Biochemist: The target is a HEAT repeat domain-containing protein from Micromonospora.

Target sequence: MRRHDPQAKEDGFHLLLPHAADHIDELIAEFAHERHDHGLRCWLLELIGEARSPQALPVLTEQLHSGDESLRSGAAKGLEQLDIKQARQELWKARASGLID

Starting minibinder: DTPEDELEELEKEMDEIEKAFAEAKADDDDDDDDEDKIEDKLDEFFEELIELAKYVFKKADKKGGKGGDNKDNKLYSKLILLILNIFKLIDKLP

Predicted starting complex, target first:
């Protein structure tokens, strides 16, 4: 099963993505509740970002300041995908301060 | 038809898998076969769950997403939680 983890998570990601924006509150809540499974946190954050919901701006902005590089990178990708003025401002601030590339 | 009935059956199946996982963890020092059996059950369960989710999401797309809002939202929420619970168990296997 461990060698199939990327495939199962990819299949789940593809399945949920078209509906993620309609359920963004639940996805954000699950991300906030999952404290221990780093891989699942990264997976959830990527799904949240690709949903392109303005409701994700606070969590994506918060994760730009994570001590974890993978979460910062996922947050930056999500803010780029959201592509609204406030998201671009947060990305600029983070790049100017050296938090992300 | 029966998406709600199928989901209820999958929820019961998930409870059984979680129980088997907890029992295997209590004894996992000595028996790799228990973990392999749990992985096989998770693989089979995930395939069933994905097929149900495809059916449910396809049906919701035809309705325009809003027509059965309260009932459809509960189905989506349960499917999301089941998928995440499977991933949590997969991540705990050695």
């Amino acid at each position: 099963m461990r060698r199939h983890d990327p495939q199962a998570k990819e299949d789940g990601f593809h399945l949920l993505l078209p509906h993620a924006a309609d359920h963004i509150d639940e996805l954000i809540a699950e991300f906030a509740h999952e404290r221990h499974d780093h891989g699942l946190r990264c997976w959830l954050l990527e799904l949240i970002g690709e949903a392109r919901s303005p409701q994700a701006l606070p969590v994506l902005t918060e994760q730009l300041h994570s001590g974890d590089e993978s979460l910062r990178s996922g947050a930056a990708k999500g803010l780029e995908q959201l592509d609204i003025k406030q998201a671009r401002q947060e990305l600029w601030k983070a790049r100017a301060s050296g938090l992300i590339d | 038809d029966t998406p709600e009935d199928e989901l209820e059956e999958l929820e019961k199946e998930m409870d059984e898998i979680e129980k088997a996982f907890a029992e295997a963890k209590a004894d996992d020092d000595d028996d790799d076969d228990d973990e392999d059996k749990i992985e096989d059950k998770l693989d089979e369960f995930f395939e069933e769950l994905i097929e149900l989710a495809k059916y449910v999401f396809k049906k919701a797309d035809k309705k325009g997403g809003k027509g059965g809002d309260n009932k459809d939202n509960k189905l989506y929420s349960k499917l999301i939680l089941l998928i995440l619970n499977i991933f949590k168990l997969i991540d705990k296997l050695p």

All structures and effects on binding here are computed predictions, not laboratory measurements.

What does the first step, I80W/L84K, do?

Structural biologist: It brings a large predicted loss. Binder Ile80 originally rests against target Leu16 and His23, and binder Leu84 against target Glu30, Trp43 and Leu44. The variant cannot be placed reliably. Added bulk and charge probably suit this largely hydrophobic patch poorly.

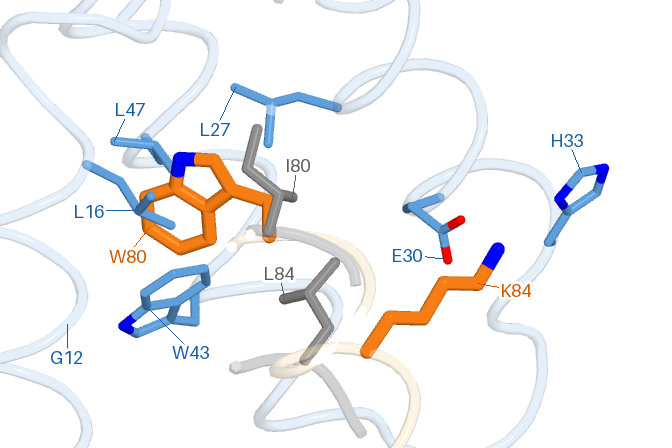
I80W/L84K overlaid on the earlier pose near target Leu16 and Trp43, with old side chains gray, new ones orange and target residues blue. Only one of the repeated predictions is pictured each time, with dashes for its possible hydrogen bonds; the text counts only contacts that most of the models share.

Biochemist: And D43Y/K88R?

Structural biologist: It ranks higher and becomes the parent sequence. Binder Tyr43 trades aspartate's contact with target Met1 for His4, Asp5 and Ala8, hydrogen bonding to Asp5. Binder Arg88 keeps lysine's salt bridge to target Glu30 and adds Glu34, plausibly because its broad guanidinium spans both. Either edit could be responsible.

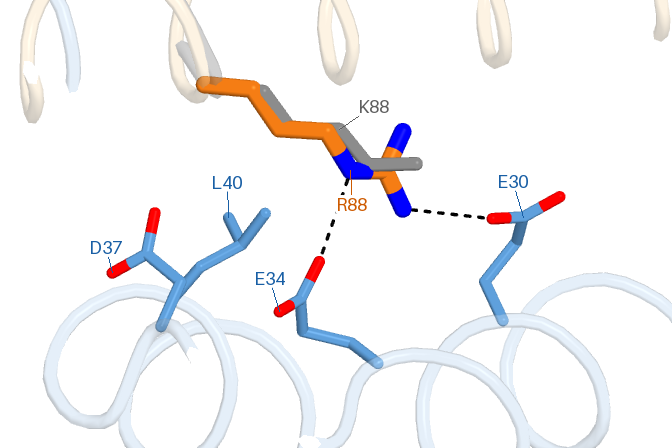
K88R beside target Glu30, Glu34 and Leu40.

Biochemist: How does I83A/F87S compare with that parent?

Structural biologist: It ranks far lower, with no dependable pose. Binder Ile83 normally touches target Leu16, while binder Phe87 lies against target Ala8, Lys9, Leu40 and Trp43. Shrinking both presumably strips away central packing.

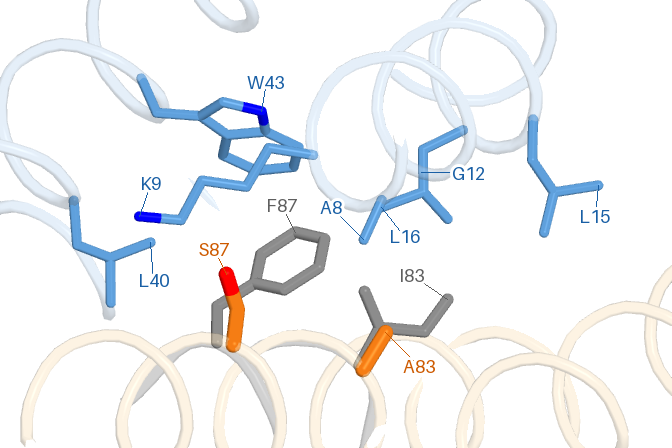
I83A/F87S overlaid on the earlier pose near target Ala8, Leu16 and Trp43.

Biochemist: What about P3E/F87V?

Structural biologist: It underperforms badly in silico. Binder position 3, in helix 1, has no lasting target contact either way. Binder Val87 retains target Lys9 and Trp43 but loses Ala8 and Leu40, suggesting that valine is too small.

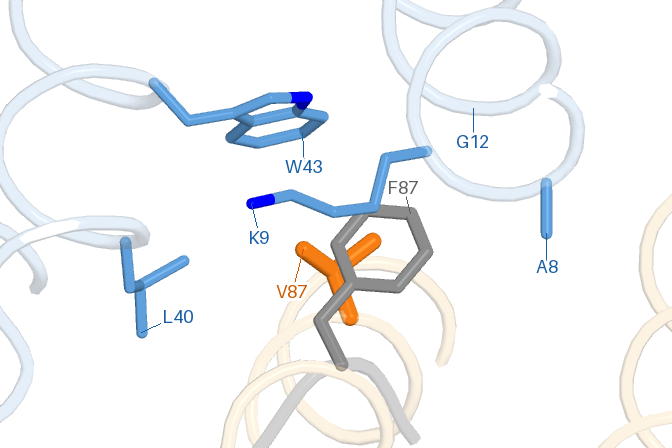
F87V among target Ala8, Lys9, Leu40 and Trp43.

Biochemist: And E39V/D91N?

Structural biologist: That is a predicted loss. Binder Val39 gives up glutamate's contact with target Met1. Binder Asn91 hydrogen bonds to target Lys9 and Asp37, removing a like-charge pairing with Asp37 but also the salt bridge to Lys9, which may matter more.

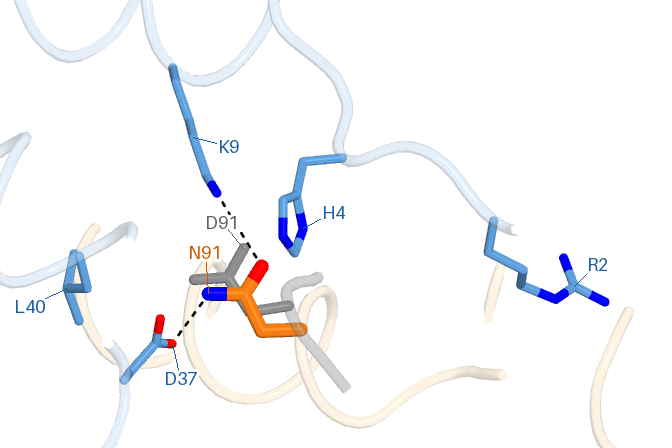
D91N near target Lys9 and Asp37.

Biochemist: What happens with E47Y/S77R?

Structural biologist: It outperforms the parent in silico, and both edits are carried forward. Binder Glu47 has no stable partner, whereas Tyr47 lies against target Asp11 and hydrogen bonds to it. Binder Arg77 replaces serine's hydrogen bond to target Glu26 with packing. Both edits make the binder less negative near acidic target residues, which may help.

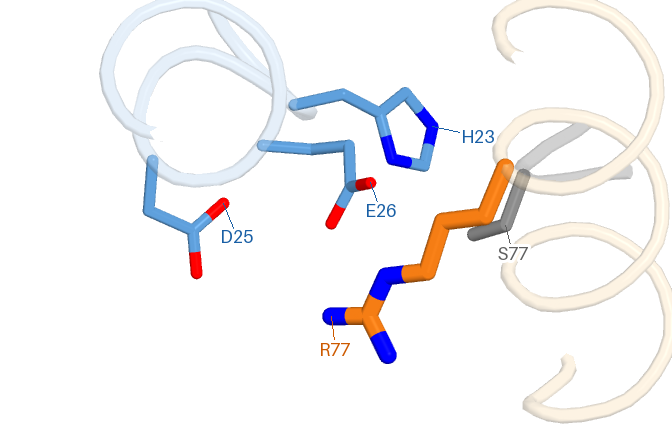
S77R beside target His23, Asp25 and Glu26.

Biochemist: How does D36G/P94L fare on this new parent sequence?

Structural biologist: It ranks lower. Binder Gly36 loses aspartate's marginal contact with target Arg2, which binder residue 94 only grazes before and after. These contacts don't explain the loss.

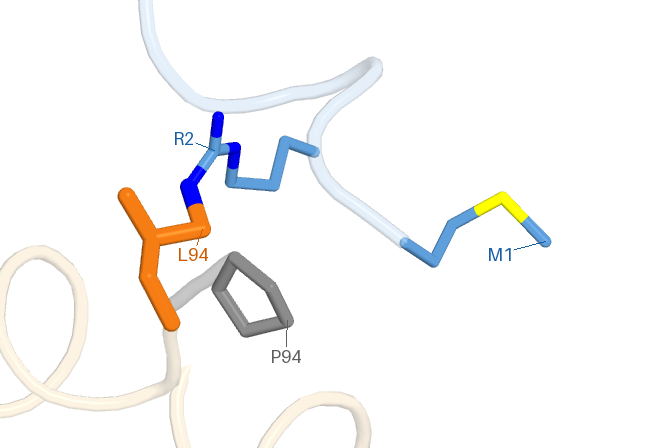
P94L near target Met1 and Arg2.

Biochemist: And L84F/D91A?

Structural biologist: The predicted loss is large. Binder Phe84 reaches target Leu27 but lets go of Leu40, and binder Ala91 cannot form the salt bridge to target Lys9. Binder Tyr76 also loses its hold on target Leu16, so the larger ring may disturb how helix 3 sits.

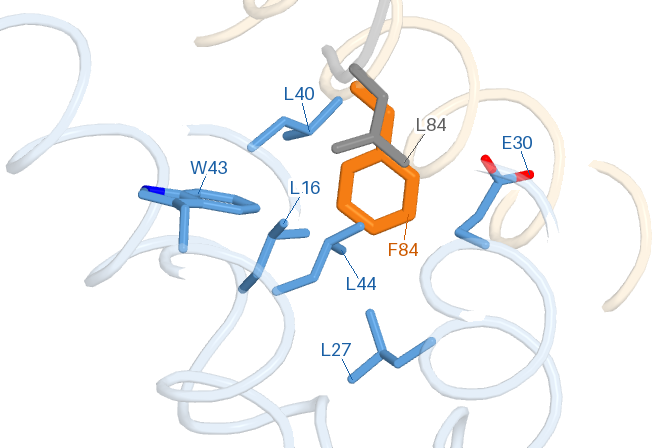
L84F among target Leu27, Leu40, Trp43 and Leu44.

Biochemist: What does F46N/L93A do?

Structural biologist: It ranks far lower. Binder Phe46 sits against target Ala8, which asparagine scarcely reaches, and neighboring binder Tyr47 loses target Asp11. Binder Ala93 gains a backbone hydrogen bond to target Arg2, apparently too little to offset poorer packing along helix 2.

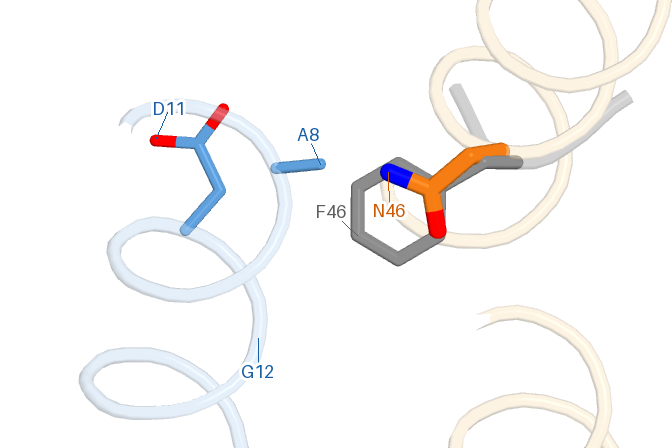
F46N near target Ala8, Asp11 and Gly12.

Biochemist: What about D91L/L93Y?

Structural biologist: It underperforms by a wide margin in silico. Binder Leu91 loses aspartate's contacts with target Lys9 and Asp37, while Tyr93, in the binder's tail, merely brushes target Arg3. The missing salt bridge is again a likely contributor.

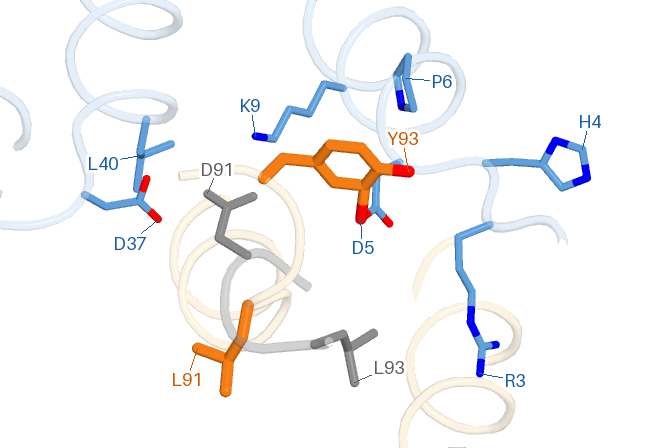
D91L/L93Y near target Arg3, Lys9 and Asp37.

Biochemist: And R77Y/I90L?

Structural biologist: This step is a large predicted loss. Binder Tyr77 adds hydrogen bonds to target Glu30 and the Glu26 backbone, and binder Leu90 newly meets target Lys9. But the binder shifts, its Tyr43 and Tyr47 losing target Ala8 and Asp11 respectively. Local gains seem to cost contacts elsewhere.

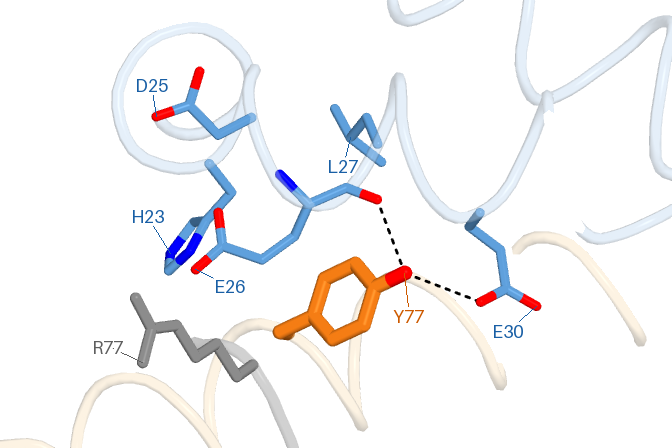
R77Y beside target Glu26, Leu27 and Glu30.

Biochemist: How does R88L/I90F do?

Structural biologist: It ranks far below the parent. Binder Leu88 still touches target Leu40 but forfeits the salt bridges to Glu30 and Glu34. Binder Phe90 gains target His4, Ala8 and Lys9 as the pose moves, which probably cannot replace that charge pairing.

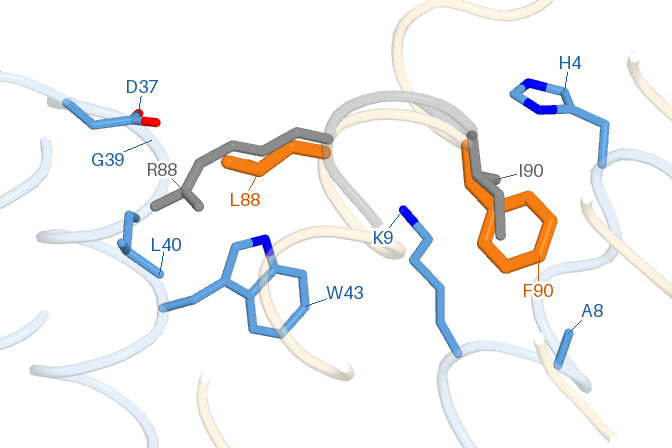
R88L/I90F near target Ala8, Lys9 and Leu40, with the old binder overlaid on the new pose.

Biochemist: And L81N/L84W?

Structural biologist: It underperforms in silico. Binder position 81 only skims target Glu30 either way. Binder Trp84 leaves target Glu30 and Leu44 for Lys9, Gly39 and a hydrogen bond to Asp37, suggesting that the ring doesn't fit where leucine does.

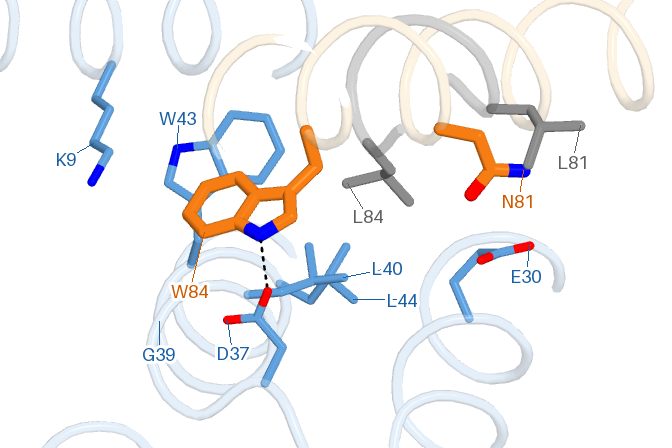
L81N/L84W near target Glu30, Asp37, Trp43 and Leu44.

Biochemist: What comes of Y76M/F87V?

Structural biologist: A large predicted loss. Binder Tyr76 hydrogen bonds to the target's Leu16 backbone and lies against Leu16, His19 and His23; methionine, lacking the ring and hydroxyl, keeps only His19. Binder Val87 again misses target Ala8. Both edits may contribute.

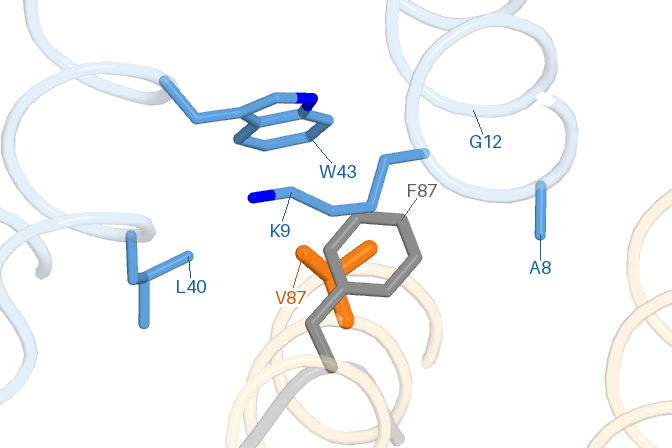
F87V beside target Ala8, Lys9, Leu40 and Trp43.

Biochemist: And E39L/N73Q?

Structural biologist: It ranks about level, so the parent sequence stays. Binder Leu39 touches target Arg2 more lightly than glutamate does, and binder Gln73 preserves asparagine's contact with target His23, as might be expected of a similar amide.

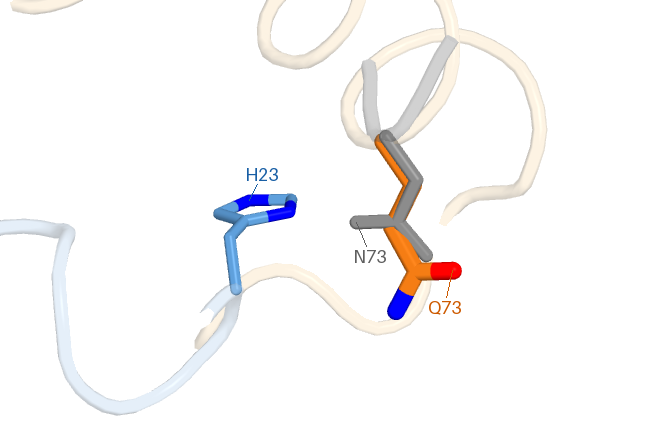
N73Q beside target His23.

Biochemist: What about F46H/F87I?

Structural biologist: It ranks lower. Binder His46 keeps target Ala8 and gains a hydrogen bond to Asp11, but binder Tyr47 loses that same aspartate. Binder Ile87, like valine, falls short of target Ala8, hinting that hydrophobicity without phenylalanine's reach is insufficient.

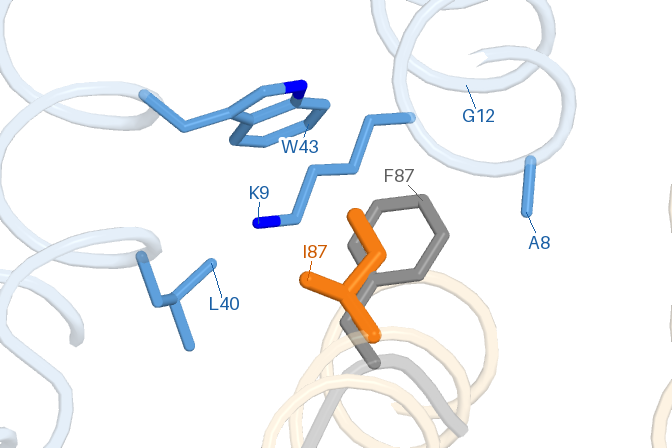
F87I among target Ala8, Lys9, Leu40 and Trp43.

Biochemist: And K54R/L93F?

Structural biologist: The prediction is essentially unchanged, and neither edit is kept. Binder residue 54 only grazes target Leu15 as lysine or arginine, and binder Phe93, like leucine, finds no consistent partner.

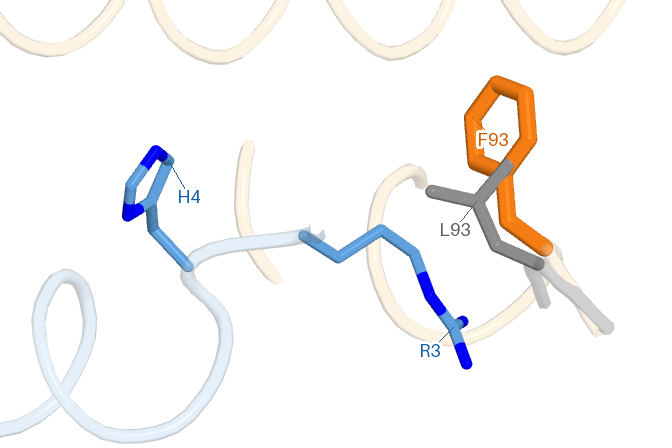
L93F near target Arg3 and His4.

Biochemist: How does F46Y/N73Y fare?

Structural biologist: It underperforms severely in silico. In the parent, binder Phe46 meets target Ala8 and binder Asn73 meets target His23. Either larger side chain might crowd its site, but without a trustworthy pose that remains a guess.

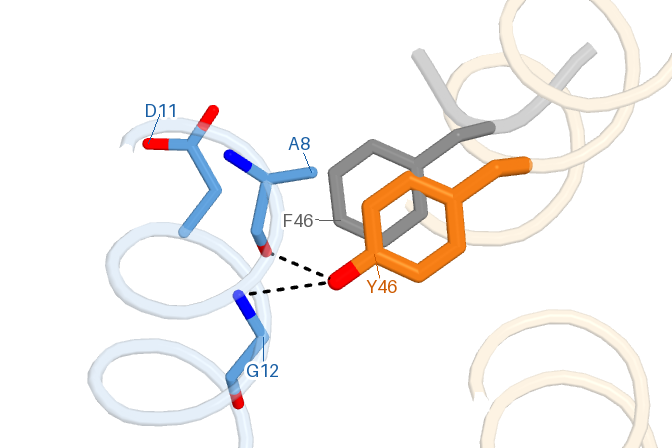
F46Y near target Ala8, Asp11 and Gly12.

Biochemist: Which design is best overall?

Structural biologist: The one carrying D43Y/E47Y/S77R/K88R. It ranks far higher than the start, and its interface is predicted with confidence.

Final sequence: DTPEDELEELEKEMDEIEKAFAEAKADDDDDDDDEDKIEDKLYEFFYELIELAKYVFKKADKKGGKGGDNKDNKLYRKLILLILNIFRLIDKLP

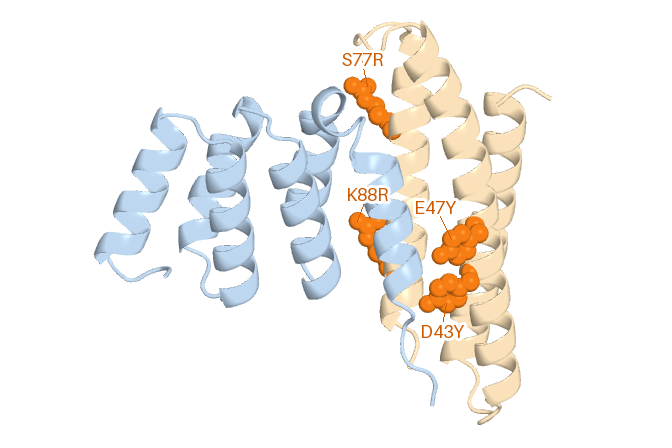
The final complex, with the target pale blue, the binder pale orange and the side chains of D43Y/E47Y/S77R/K88R as orange spheres.

Biochemist: So what does this target want from a binder?

Structural biologist: The predictions favor closely fitted hydrophobic side chains on binder helix 3: Ile80 and Ile83 against target Leu16, Leu84 against target Leu40, Trp43 and Leu44, and Phe87 stretching from target Trp43 to Ala8. Around them, they favor binder Arg88 pairing with target Glu30 and Glu34, binder Asp91 with target Lys9, binder Arg77 beside target Glu26, and binder Tyr76 bonding to the target's Leu16 backbone.

On binder helix 2 they favor aromatics: Tyr43 and Phe46 at target Ala8, Tyr47 at target Asp11, and Phe57 over target Leu15, Leu16 and His19.

They disfavor shrinking binder Phe87, putting bulk or charge at position 84, replacing Phe46, and removing the charges at 88 or 91, while edits to the tail bring no predicted gain. Because the edits all come in pairs, each preference at a single position remains an inference.